# Side-chain swaps in a minibinder against tetratricopeptide repeat protein 19

A phenylalanine, with a glutamate beside it and a loop arginine close by, marks the site considered here on mitochondrial tetratricopeptide repeat protein 19. The binder is a helical protein of 70 residues. All structures and binding effects below are model predictions, and none should be taken as an experimental finding.

Target sequence: MKYNLSIMKDEPEEAELILHDALRLAYQTDNKKAITYTYDLMANLAFIRGQLENAEQLFKATMSYLLGAGMKQEDNAIIEISLKLASIYATQNRQEFALAGYEFCISTLEEKIEREKELGEDVMSVEEKANTHLLLGMCLDACARYLLFSKQPSQAQRMYEKALQISEEIQGERHPQTIVLMSDLATTLDAQGHFDEAYVYMQRASDLARQINHPELHMVLSNLAAILIHRERYTQAKEIYQEALKQAELKRDEVSIQHIREELAELLRKRSLT

Starting binder sequence: MTPEELFEQLIRLLASFSGDDDDDVEKIIRELRAEFEEADDDDDIEEVVLSVYFLLIWFGALLRRRRRRR

The predicted pose of the binder on its target:
């Protein structure tokens, strides 16, 4: 019996009941793979529904079960659960808990990557090695986002730089994830007052986002306009906000439309632009 | 061993991972003690003990890596 996340989003209460029954059955038959799979689905369902305390309990239960069944602390499954727990702690504003989890994930993956360098492709495929690197990129991205929220932008910058390097090497510079990381790095530089360097990264991100018609093009453009304001390029910022607004309307992103309208109106009023 | 005794043993071990003037571990322990005192039933107590156990895993790995660089 298989359930996917799109069914869980449409009928979450029914999905929860089915998963509890599936877990009971999996335990009755001592089916370890079914138990693990069911716990993972239950935890992700709780997370999608915003039930962070329930998701935390389920992720803890999953990790306890896997470790008790003999899984090693450095297995990607344990690291992925630790990343989810660290992110829950971050959402709860439990900084020390969150950073301990992020640092565990990052350092464990860095050690794994060092060991995997010595393995030939006949022992470990290029795809498997790439998966370890991409997981490290995910952990760096999550940690950097939290550090920026926590007003530690220089540390966030270093982590975004590493995450961007990984995404460029594995996925390419035109990949949607790579473009988002460029934008996030630029925003981090802008928060530190490094406006010229922020502009270089954000202009590149904007150019690439236009080329691929990135689903978040309007957000990248809005960030570019904000940087242009800091560089006192007000006419250019106006033009970019107007483009960003058009793109947000095409995507029907009501939150972004409202934000861009407010920023554009403030710019026009404050600088007497037409 | 009682859940209280297990909790205190795990907390003492977690405290031993604290470096000189390491404020982060002390803040974590303070929050874990507050959660343990607020626990209403055995399931809540077990949840807090699991939190301490997983933090020991995280900090244990980090401490081992710092020692290897020497």

That phenylalanine is the target's F97, and its charged neighbours are E96 and R94. The binder's second helix lies against this cluster. Its third helix runs from the target's K60 to E111, with the binder's W58 set among mostly hydrophobic residues in between. Swaps always refer to the binder. Each mutant is built from the current lead, initially the starting design, and replaces it only if predicted to be better.

## 1. E31Y+E47L

The E31Y+E47L mutant is far less likely to bind, by the model. In the lead, the binder's E31 on helix 2 forms a salt bridge with the target's R94, and E47 on helix 3 forms one with the target's K60. Neither tyrosine nor leucine can supply the negative charge, which may explain the loss. The mutant has no reliably modelled placement, so its contacts cannot be read.

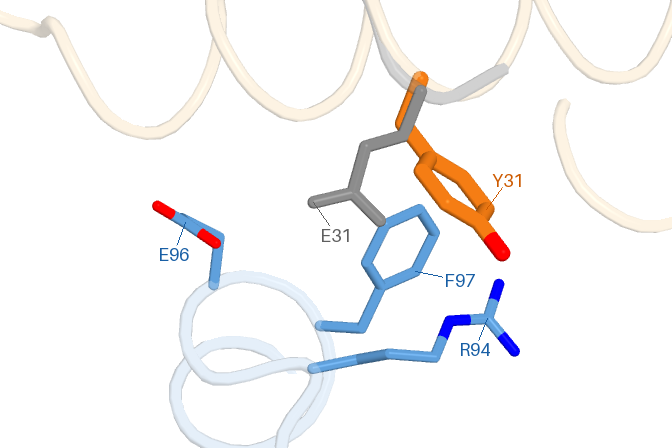
The binder's E31Y swap beside target R94, E96 and F97, with the old side chain in gray, the new one in orange and target residues in blue. Here and below, any dashes link polar atoms that lie close in one sampled model; the text follows the consensus of the predictions, so the two can differ.

## 2. L32M+R64L

With L32M+R64L, the binder is predicted to bind more weakly. Methionine at position 32 rests against the target's F97, as leucine did. On helix 3, R64 only grazed the target's Q73, and leucine makes no lasting contact. These small differences do not clearly explain the decline.

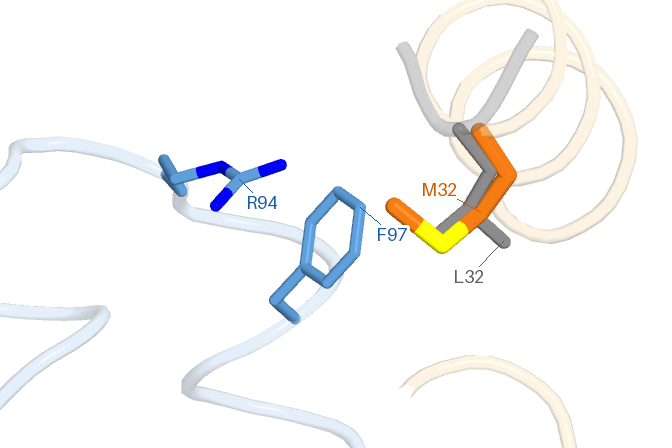
The binder's L32M swap near target R94 and F97.

## 3. L32V+L62Y

The calculation disfavors L32V+L62Y. Valine still reaches the target's F97, but tyrosine at position 62 on helix 3 loses the contact that leucine made with the target's E103. The binder's L50 gains a contact with target K60, while its R65 loses its hydrogen bond and packing with target T108. The bulky ring may unsettle this end of the helix.

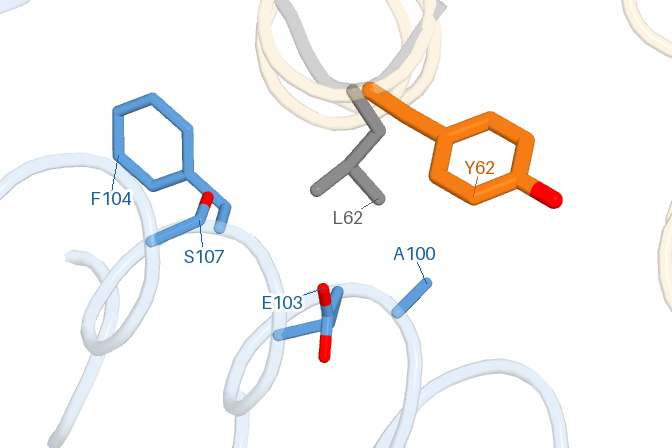
The binder's L62Y swap with target A100, E103, F104 and S107.

## 4. E31D+R65D

Predicted binding is much weaker for E31D+R65D. The lead's R65, on helix 3, hydrogen-bonds to the target's S107 and T108 and pairs with its E111. Aspartate there would bring a like charge toward E111, while aspartate at position 31 may be too short to reach the target's R94. Both explanations are inferences, since the model cannot place this mutant with confidence.

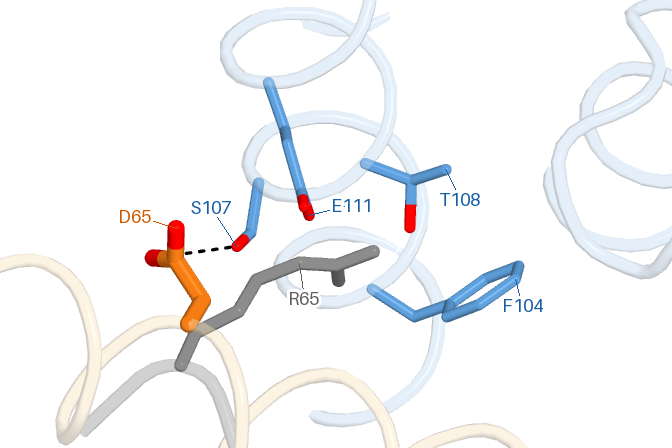
The binder's R65D swap with target F104, S107, T108 and E111.

## 5. I28V+L62E

The I28V+L62E mutant is less likely to bind, by the model. On helix 2, valine keeps isoleucine's contacts with the target's E96 and F97. Glutamate at position 62, like tyrosine before it, fails to hold the contact with the target's E103. Position 62 is therefore the likelier cause, perhaps because leucine fits against the aliphatic stem of E103 without bringing a charge.

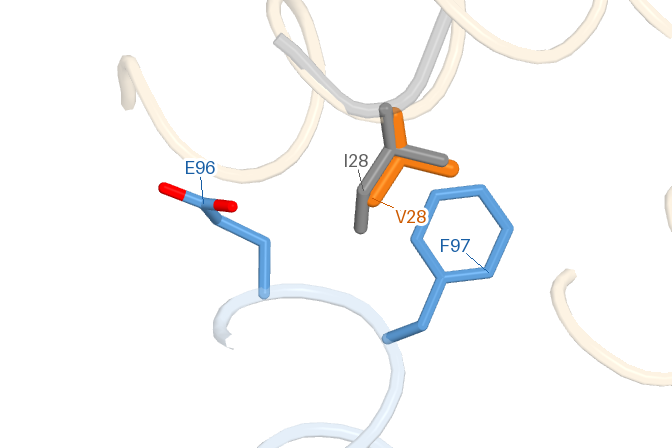
The binder's I28V swap beside target E96 and F97.

## 6. L55E+R65A

L55E+R65A is strongly disfavored by the calculation. The first swap puts a charge on helix 3 where leucine met the ring of the target's F97. The second removes the arginine that engaged the target's S107, T108 and E111. Either could be costly, and no dependable bound arrangement emerges to tell them apart.

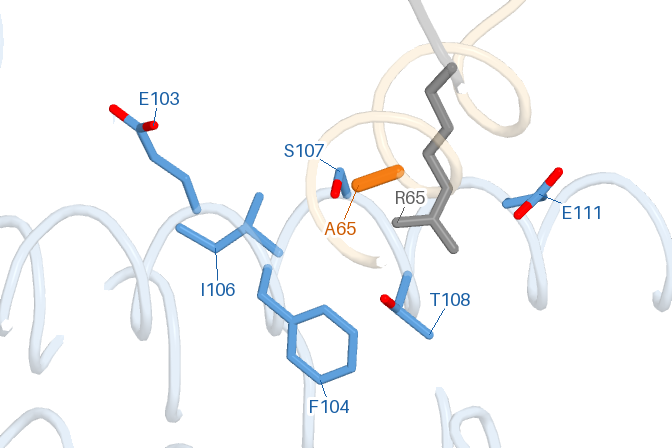
The binder's R65A swap, laid onto the earlier design's pose, with target E103, F104, I106, S107, T108 and E111.

## 7. D24S+E47D

The D24S+E47D mutant is predicted to bind more tightly and becomes the current lead. Serine at position 24 on helix 2 still touches the target's E96, without aspartate's like charge. The shorter D47 keeps the salt bridge to the target's K60 and the contact with Q57, adds a backbone hydrogen bond with K60, and no longer lies close to the target's E56. Relief of repulsion is a plausible reason at both positions, although the two swaps cannot be credited separately.

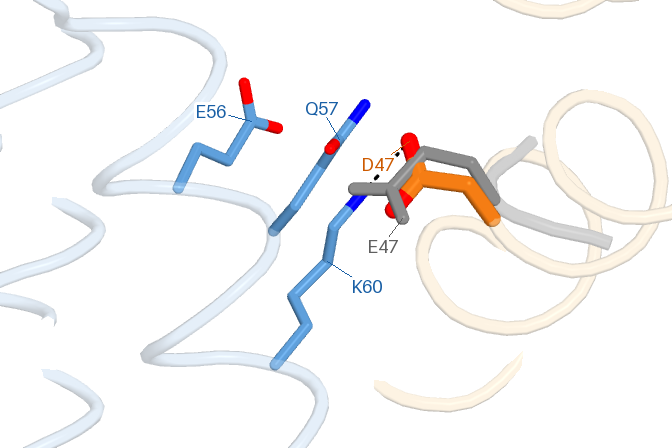
The binder's E47D swap with target E56, Q57 and K60.

## 8. E31K+R65K

By the model, E31K+R65K is much less likely to bind. K31 pairs with the target's E96 and stays against F97, but gives up the bridge to R94. K65 pairs with the target's E110 instead of E111 and loses the hydrogen bonds to S107 and T108. The binder's D47 also leaves target Q57, while L50 meets target K60. The new salt bridges appear to be poor substitutes, and lysine may be unable to bond with several partners as arginine's guanidinium group does.

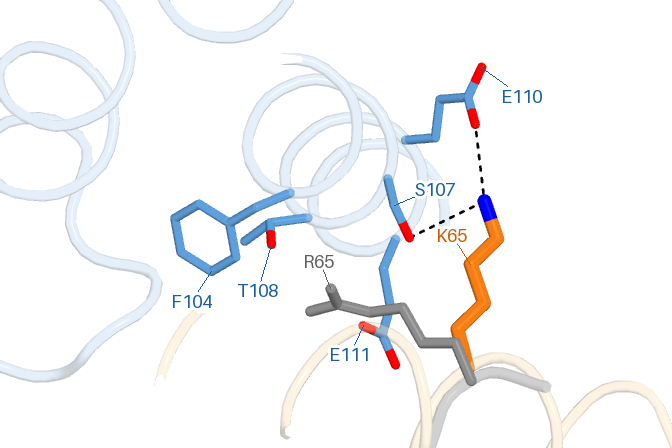
The binder's R65K swap with target F104, S107, T108, E110 and E111.

## 9. I28V+Y53P

I28V+Y53P leaves predicted binding essentially unchanged, and neither swap is kept. V28 again touches the target's E96 and F97. Y53 on helix 3 only brushed the target's L67, and proline has no stable contact. Nearby, the binder's F54 trades target S64 for L85 and Y89, and its I57 gains target L67. This repacking may offset the strain that proline usually causes in a helix.

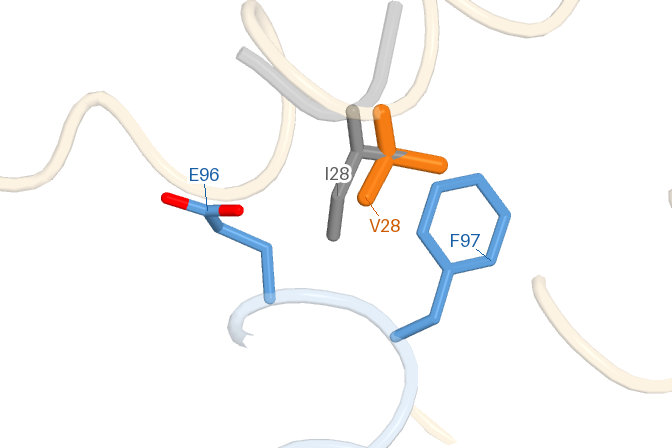
The binder's I28V swap with target E96 and F97.

## 10. I28V+F54V

The calculation favors I28V+F54V, and this mutant takes over as the current lead. V28 preserves the contacts with the target's E96 and F97, though the binder's S24 loses touch with E96. On helix 3, F54 lay against the target's K60, M63, S64 and L67. Valine retains K60 and M63 and gains L85, while the binder's Y53 takes up S64 and L67 and its L50 meets K60.

A smaller side chain at position 54 may let the helix seat more closely. The earlier I28V mutants brought no gain, which points toward F54V, but that swap is never tested alone.

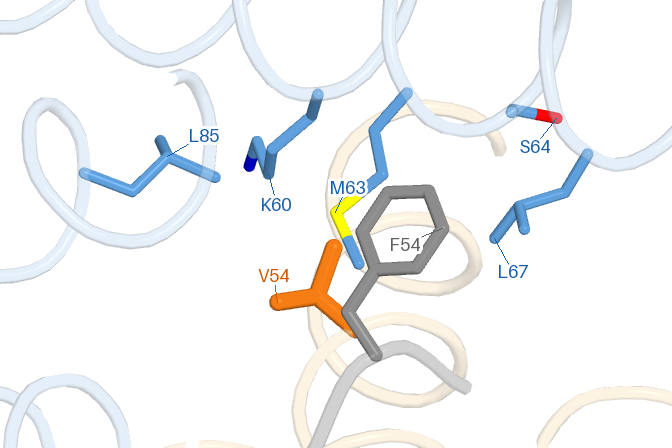
The binder's F54V swap with target K60, M63, S64, L67 and L85.

## 11. S16E+L55M

The model finds S16E+L55M about as likely to bind as the lead, which stays in place. Position 16 on helix 1 makes no persistent contact with either side chain. M55 lies against the target's F97 as leucine did, suggesting that a flexible hydrophobic residue of similar size serves equally well.

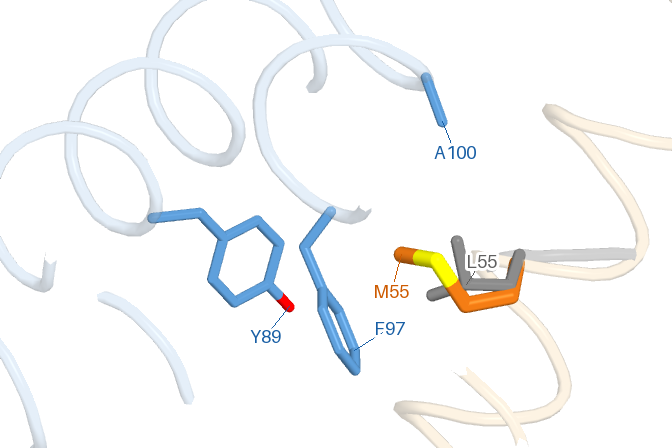
The binder's L55M swap with target Y89, F97 and A100.

## 12. L55Y+R68V

The L55Y+R68V mutant is predicted to bind more weakly. Tyrosine keeps the target's F97 and adds A100, but the binder's E31, I57 and F59 lose their contacts with target F97, F104 and A100, respectively. The larger ring may be crowding out its neighbours. Valine at position 68, near the end of helix 3, also forfeits a salt bridge to the target's E111, so either swap could be responsible.

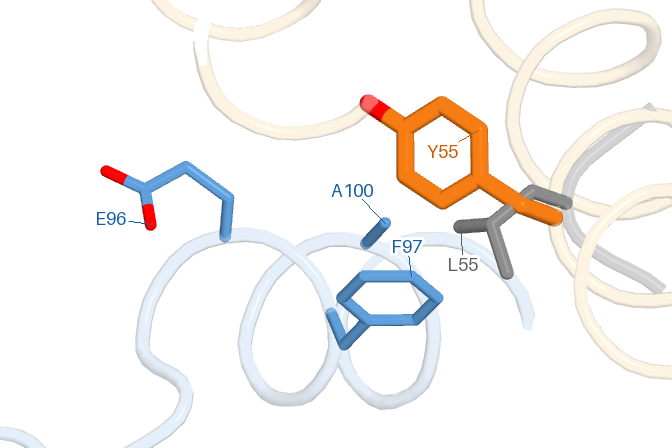
The binder's L55Y swap with target E96, F97 and A100.

## 13. E37A+I57L

For E37A+I57L the calculation shows no real preference, and the lead is retained. Position 37 on helix 2 has no regular target partner before or after the swap. On helix 3, L57 keeps the target's Q73 and F104 but loses isoleucine's contacts with M63 and L67, and the binder's V54 also loses M63. This packing appears to tolerate some loosening.

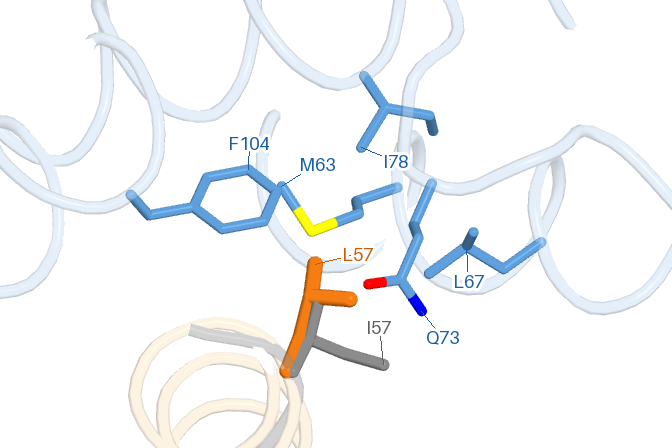
The binder's I57L swap with target M63, L67, Q73, I78 and F104.

## 14. D47E+S51D

D47E+S51D is predicted to bind far more weakly. The restored E47 again approaches the target's E56 and now has no bond to K60. On the same helix, S51 hydrogen-bonded to K60. Its replacement, D51, forms salt bridges with the target's K60 and R94 and a hydrogen bond with Y89, but also lies near E56.

Elsewhere, the binder's S24 gains a hydrogen bond to target E96 and its E31 moves away from that residue, while V54 and I57 lose target M63 and F104. Crowded negative charge near E56 and poorer packing plausibly outweigh the new bonds.

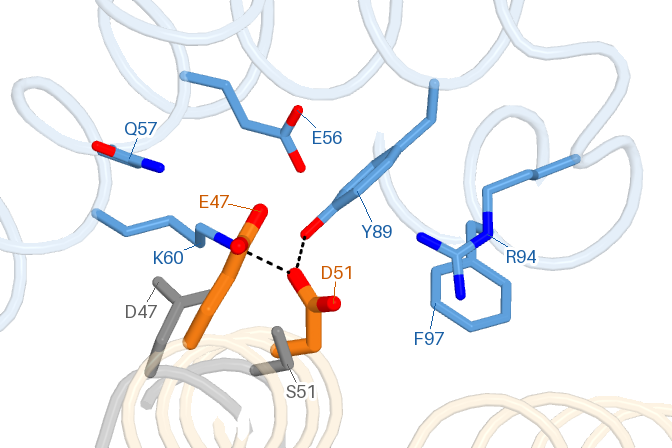
The binder's D47E and S51D swaps with target E56, Q57, K60, Y89, R94 and F97.

## The resulting design

The best design is mutant 10, which carries D24S+I28V+E47D+F54V. It has a confidently modelled interface and is predicted to bind far more tightly than the starting design.

Final binder sequence: MTPEELFEQLIRLLASFSGDDDDSVEKVIRELRAEFEEADDDDDIEDVVLSVYVLLIWFGALLRRRRRRR

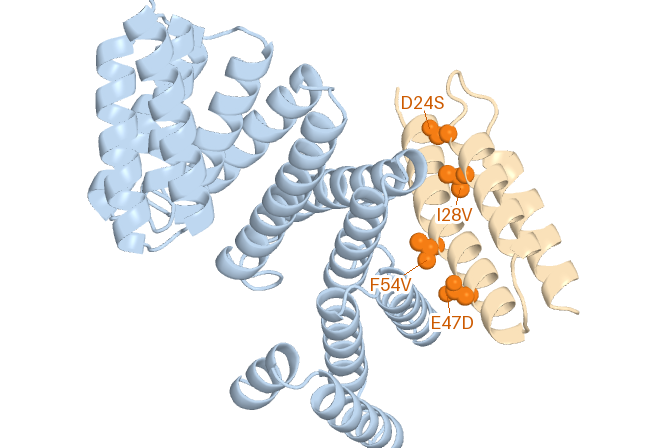
The whole final complex, with the target in pale blue, the binder in pale orange and the side chains that differ from the start as orange spheres.

The predictions favor a hydrophobic centre bordered by well-matched charges. The binder's W58, never varied here, hydrogen-bonds to the target's S82 and sits among L85, Y89, A100, G101 and F104. Around it, the favored residues are a compact valine at binder position 54, leucine or methionine at 55, isoleucine or leucine at 57, and leucine at 62. Aliphatic residues at binder positions 28 and 32 help cover the target's F97.

At the borders, the model favors the binder's D47 and S51 facing target K60, its E31 facing target R94, and its R65 and R68 facing target E111. Every mutant that replaces E31 or R65 is strongly disfavored, although each also carries another swap. The predictions argue against added negative charge near the target's E56, an acidic residue at binder position 24, and bulky aromatic or acidic side chains at binder positions 55 and 62.